# Mutating a minibinder against a helix-turn-helix protein

The starting design is an 85-residue minibinder that lays a β-sheet against the helices of its target, a putative DNA-binding helix-turn-helix protein from Rhodospirillales.

Target sequence: MTRDRDPDNLKAIGARLRAARLALGLTQKDLYEPLGVKAATWNHWESGKRLPDPLVMVKLKEMHGITIDWIYAGDASSLPFSLAKAVLQAAS

Starting design: GEISADLDLNVYIYKNGLEVIAAGDLIYDGKTYDVFGEILLKKKDVSKKEIKKAIKEAKKQALAEISKKVNVKSLTFTEEFYYND

Predicted starting complex, target first:
């Protein structure tokens, strides 16, 4: 993973995290609470103010199938088929 | 007691929905409290009046929840609007 902290890159990462959550029909609380993350931190990830913690994103993949390749690189082909369809439709 | 806050209100406007997130940290007498309120509407072409109502509701929800833990009367949020397809 690059060390590039470009604000546009962080906003794209955050937007893809949000798109995956919304595609699952979940609130932020539905994810941050069981993952042990503060609401403020989770919202900073989705709004692109901070890079999501990779170890938390691994847990998110284990819980819901949201892949690291989608979150950090925008690669929808790595997602389960139904989720890939939903995030691409939300992004349109 | 001593109070400071770093609170965001993010308004995401979609073609078929609206999400309002009120979130951040409240520091009260040296302790950090997590502030959260959230309104999600699944509705095509949400009006400006509905957006204003959802903002008020998200802020009210956040205040009501934190008021269970600390004695605060109001919260001030930095508002950001996102218009996405």

On the binder's first strand, D8 forms a salt bridge with target K49, N10 hydrogen-bonds to target N43, and Y12 rests against target R18. In the following loop, Y14 reaches target R18 and L22. On the second strand, E19 pairs with target R21 but lies near the like-charged target E46, while binder I21 and A23 cover target N43. On the third, D34 hydrogen-bonds to the target backbone at A39 and A40, E38 does so at target Q28, and binder F36 sits between them.

The structures and binding effects described here are plausible, but all are computed, not measured. Each variant is made from, and compared with, the best design so far, called the incumbent. Mutations always refer to the binder.

## F36H

F36H likely makes the binder tighter than the starting design, by prediction. The phenylalanine on strand 3 lies against target Q28, K29, Y32 and A39, a largely polar patch. Histidine keeps a flat ring against target Y32 and A39 and adds hydrogen bonds to target Q28 and Y32. A ring with polar atoms seems to suit these neighbours better than a hydrocarbon ring. This variant becomes the incumbent.

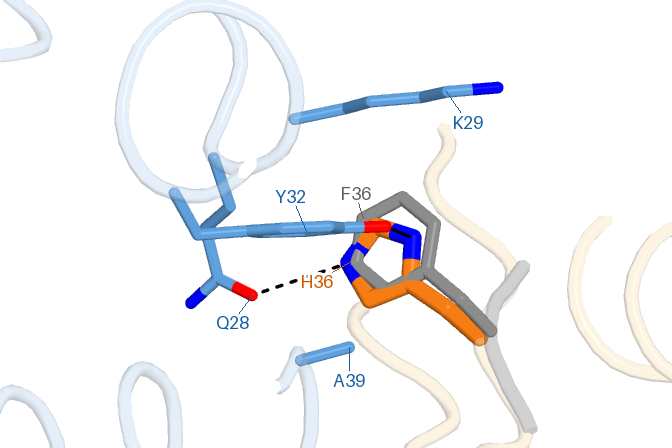
F36H beside target Q28, K29, Y32 and A39, with the old side chain gray, the new one orange and the target residues blue. Here and below, any dashes link polar atoms that lie close in one sampled model; the text goes by what most predictions agree on, which may be fewer bonds.

## Y12W, E19A, D34S and E38R

This variant is expected to bind far less tightly than the incumbent. It has no reliable modelled placement, so only the old contacts can be read. Binder Y12 lies on target R18, both glutamates pair with target R21, and binder D34 holds the target backbone. Removing three carboxylates and putting an arginine near target R21 plausibly spoils the charge match, but no single mutation can be blamed. None is kept.

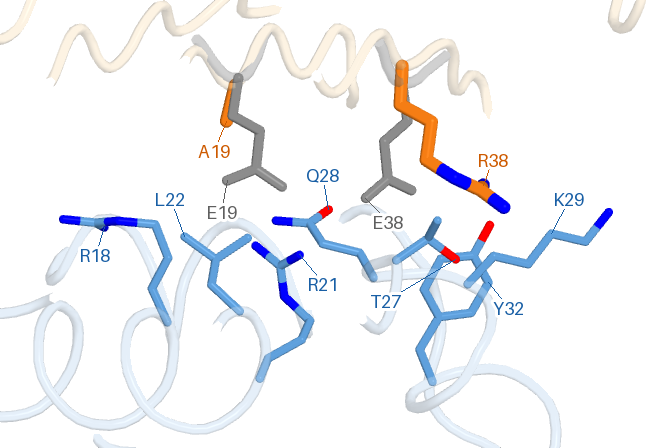
E38R and E19A, overlaid on the earlier design's pose, near target R18, R21, T27 and Q28.

## G17K

Should the binder carry G17K, its predicted affinity will rise. Glycine, early in strand 2, has no lasting contact with the target. Lysine lies against target L22 and hydrogen-bonds to the backbone of target A90, apparently using both its hydrocarbon stem and its polar tip. Binder Y14 loses contact with target L22, and binder D85 loses a backbone hydrogen bond to target S92. G17K joins F36H in the incumbent.

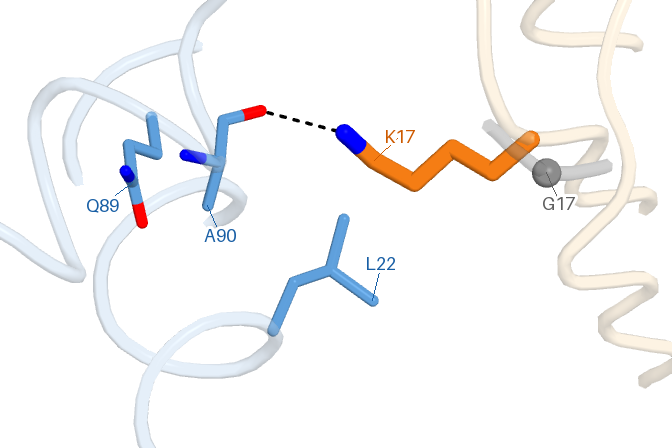
G17K with target L22, Q89 and A90.

## Y28K

Y28K is predicted to leave the binder neither tighter nor looser. Neither side chain at this strand 2 position engages the target, which probably explains the indifference. Binder K17 slips off target L22 at no evident cost. The incumbent stands.

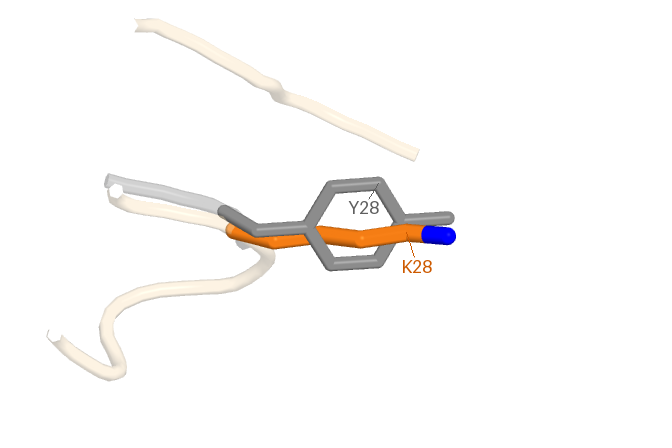
Y28K, with no target residue near enough to draw.

## Y14T, K17G, I21T and E79F

As modelled, this variant should bind about as well as the incumbent. Y14T gives up contacts with target R18 and S92, and K17G those with target L22 and A90. On strand 2, T21 still touches target Q28 and now hydrogen-bonds to target N43, where isoleucine only packed. Position 79, on strand 4, stays out of contact.

Elsewhere, binder E19 gains a salt bridge to target R18, and binder Y82 engages target S47. Gains may be offsetting losses, so a level result does not show that each mutation is harmless. The set is not kept.

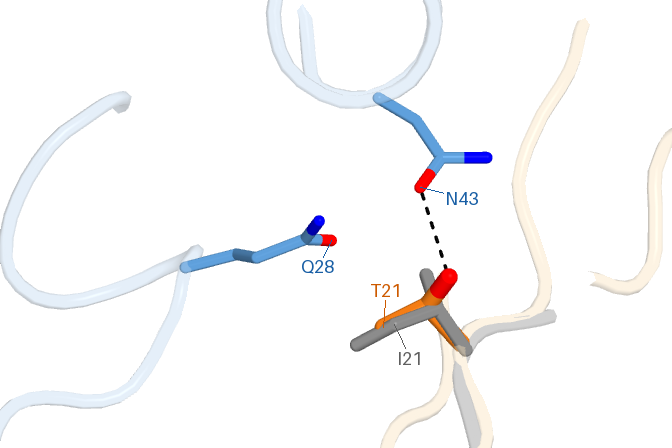
I21T with target Q28 and N43.

## D6E

With D6E, the binder's computed affinity holds steady. The mutation lengthens an acidic side chain on strand 1 by one carbon, and neither version holds a contact with the target. Binder Y14 regains target L22 without clear benefit, and the incumbent is unchanged.

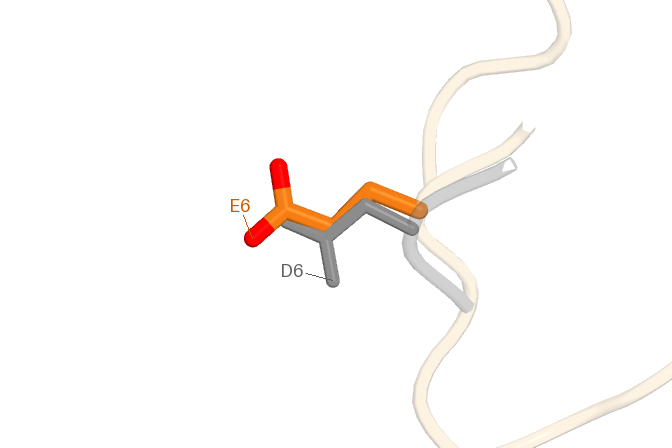
D6E, with no target residue within drawing range.

## D34L

D34L makes for a far looser binder in the prediction. Aspartate on strand 3 nestles against target K38 and A39 and hydrogen-bonds to the backbone of target A39 and A40. Backbone NH groups near the start of a helix are natural partners for a carboxylate. Leucine has a similar branched shape but cannot accept these bonds, and it only grazes target A39.

Binder I21, D25 and H36 also lose interactions with target N43, K38 and Y32, respectively, suggesting that the aspartate helps position the surrounding sheet. D34 stays.

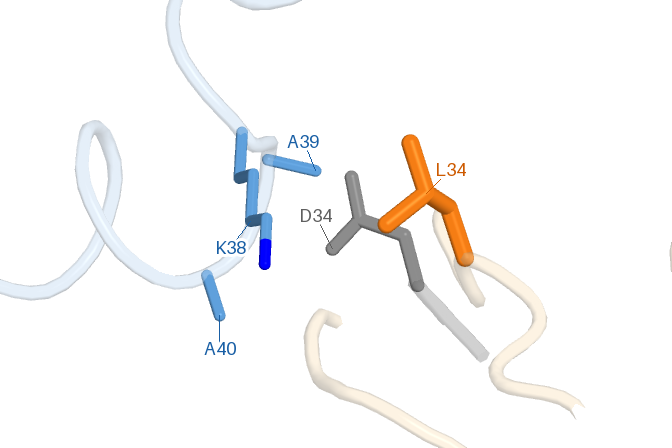
D34L with target K38, A39 and A40.

## Y12L, E19D, L40F and E80L

This variant is predicted to bind much less tightly than the incumbent. Binder L12 still meets target R18, and binder D19 still pairs with target R21. On strand 3, the larger F40 trades target L22 for target G25, L26 and T27. On strand 4, L80 loses only marginal contacts.

Meanwhile, hydrogen bonds from binder Y14 to target R18 and from binder K17 to target A90 disappear, as does the contact of binder I21 with target N43. The sheet may be sitting differently, though the responsible mutation cannot be identified. All four are dropped.

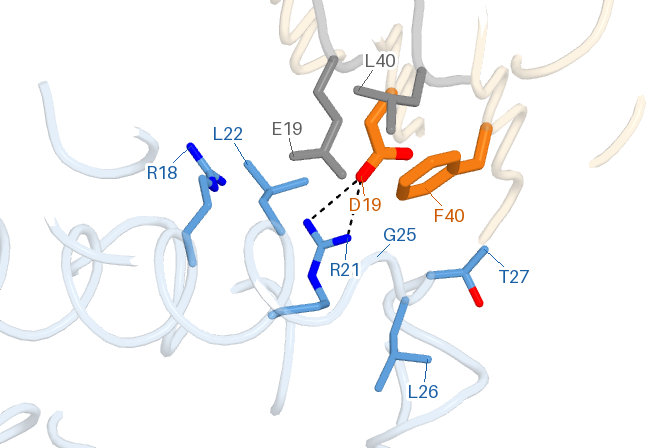
L40F and E19D with target R18, R21, L22, G25, L26 and T27.

## N10R, Y12Q, K17Q and E19Y

Should the binder carry these four mutations, its predicted affinity will fall sharply. The modelled complex is too uncertain to supply new contacts. In the incumbent, N10 only brushes the target, while Y12 meets target R18, binder K17 reaches target L22 and A90, and binder E19 pairs with target R21. Tyrosine cannot replace that salt bridge, which is one possible cause among several. The incumbent remains.

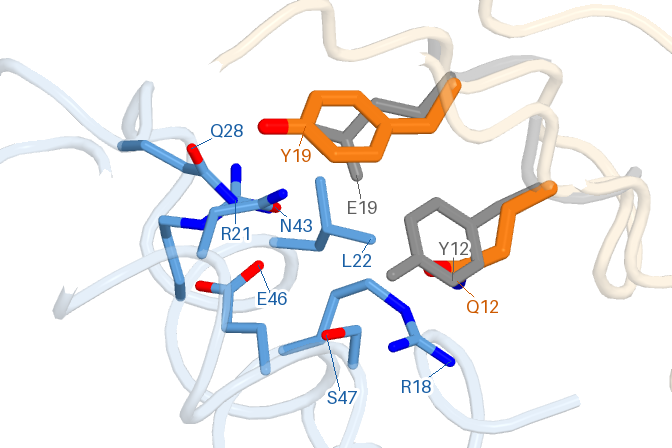
E19Y and Y12Q, superimposed on the earlier design's pose, near target R18, R21, N43 and E46.

## H36Q

H36Q is expected to make the binder looser. Glutamine still lies against target Y32 and A39 but makes neither of histidine's hydrogen bonds to target Q28 and Y32. Binder I21 and L40 also lose packing against target N43 and L22, respectively. Polarity alone seems insufficient: the rigid ring may hold its bonding atoms in place better than a flexible amide does. H36 is retained.

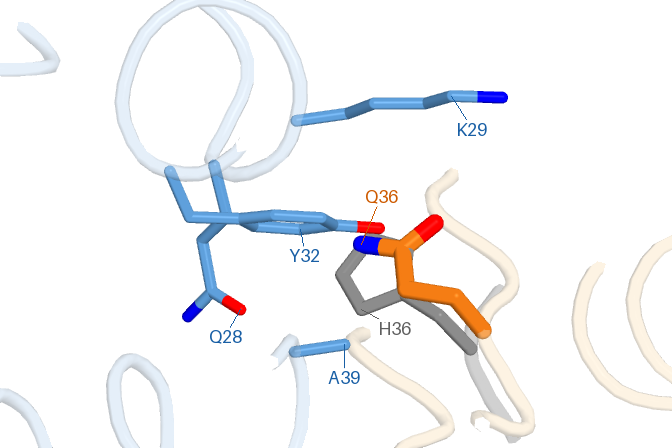
H36Q with target Q28, K29, Y32 and A39.

## E80D

The E80D variant should, by computation, bind as well as the incumbent. The glutamate only skims target K11 and K49, and the shorter aspartate keeps no regular contact, so there seems to be little to lose. The mutation is not adopted.

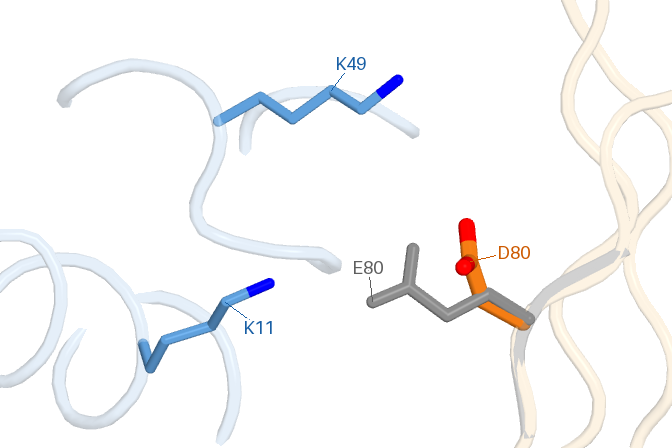
E80D with target K11 and K49.

## E80L

If the binder carries E80L, its predicted affinity stays about level. Leucine removes the charge and makes only glancing contact with target K49. This isolates one member of the earlier set containing Y12L, E19D and L40F, and suggests that its large drop comes from those three or from the combination. E80 stays.

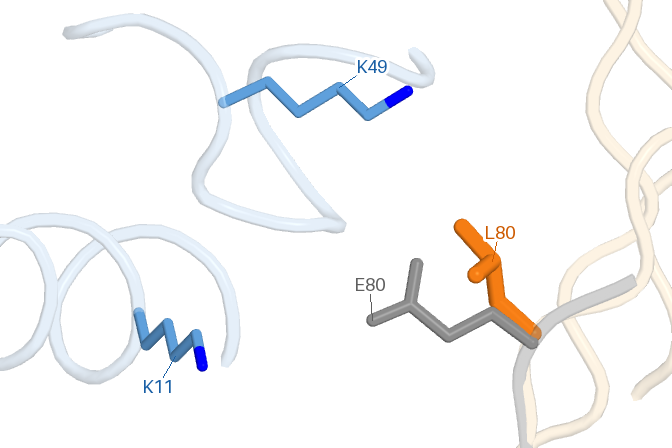
E80L with target K11 and K49.

## K17F

K17F likely loosens binding, according to the prediction. Phenylalanine cannot supply lysine's hydrogen bond to the backbone of target A90, and it also fails to settle on target L22, which binder Y14 touches instead. A nearby leucine is apparently not enough to make this a good site for an aromatic ring. The incumbent keeps K17.

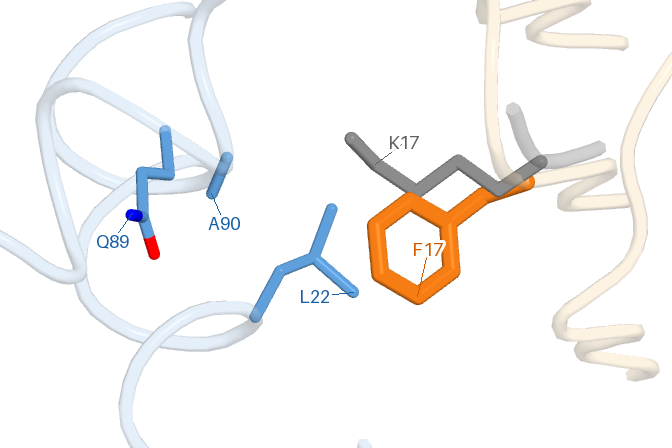
K17F with target L22, Q89 and A90.

## D6E, E38Q, T78N and N84F

This variant is expected to bind more tightly than the incumbent. Binder positions 6 and 78 remain out of contact. Q38 preserves the glutamate's packing against target T27 and its hydrogen bond to the backbone of target Q28, without the charge. On strand 4, F84 lies against target R18, whereas asparagine had no stable partner.

Aromatic rings pack well against arginine, so N84F is an attractive explanation, but it is not tested alone. Only D6E has been, with no clear effect. The gain comes despite binder H36 losing its hydrogen bond to target Y32 and binder D34 its packing against target K38. All four mutations enter the incumbent.

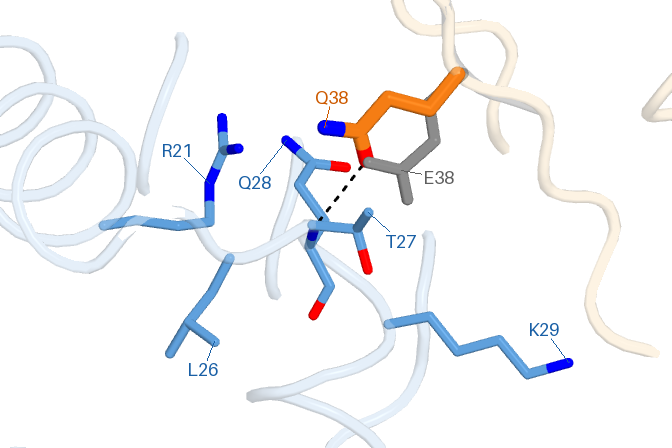
E38Q with target R21, L26, T27, Q28 and K29.

## E80Y

Should the binder carry E80Y, its modelled affinity will hold steady. In the new incumbent, E80 forms a salt bridge with target K49, which tyrosine merely brushes. Binder D8 also loses a hydrogen bond to target H44. These interactions seem to contribute little, as is common for polar contacts exposed to water. E80Y is not carried forward.

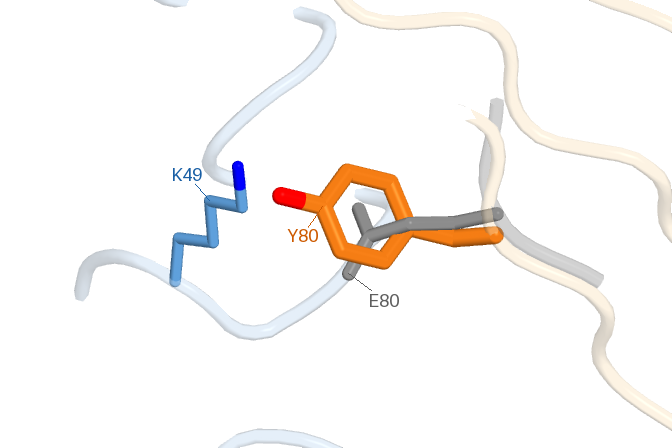
E80Y with target K49.

## D34F

D34F is predicted to make the binder far looser. Phenylalanine leans on target K38 but gives up the aspartate's packing and backbone hydrogen bond at target A39. As with leucine, hydrophobic bulk appears to be a poor substitute for a small hydrogen-bond acceptor. The incumbent keeps D34.

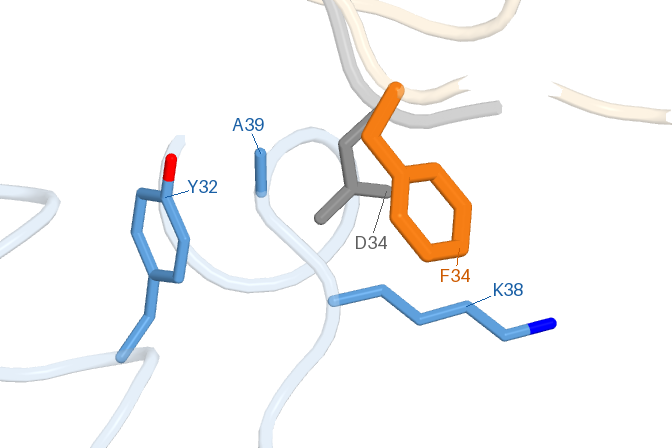
D34F with target Y32, K38 and A39.

## The final design and what the target wants

The best design carries D6E, G17K, F36H, E38Q, T78N and N84F. Its predicted binding is far better than that of the starting design, and its interface is modelled with confidence.

Final sequence: GEISAELDLNVYIYKNKLEVIAAGDLIYDGKTYDVHGQILLKKKDVSKKEIKKAIKEAKKQALAEISKKVNVKSLTFNEEFYYFD

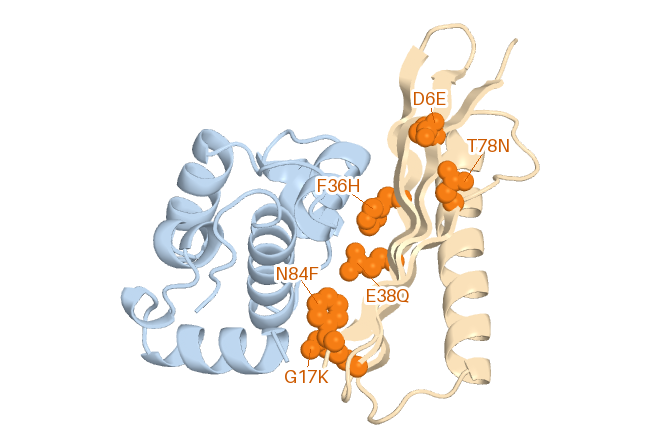
The final complex, with the target pale blue, the binder pale orange and the side chains that differ from the start as orange spheres.

The predictions favor a sheet with well-placed hydrogen-bonding groups, and single mutations support three most clearly. These are aspartate at binder position 34 for the backbone of target A39, histidine at binder position 36 for the patch around target Q28 and Y32, and lysine at binder position 17 for the backbone of target A90.

More tentatively, because the evidence comes from combined mutations, they favor aromatic residues at binder positions 12, 14 and 84 around target R18, binder E19 opposite target R21, binder Q38 at the backbone of target Q28, and binder L40 against target L22. Binder positions 6, 28 and 80 tolerate the substitutions tried.

The predictions argue against hydrophobic replacements at binder position 34, phenylalanine at 17, and phenylalanine or glutamine at 36. They also disfavor every tested set that changes binder Y12 and E19 together.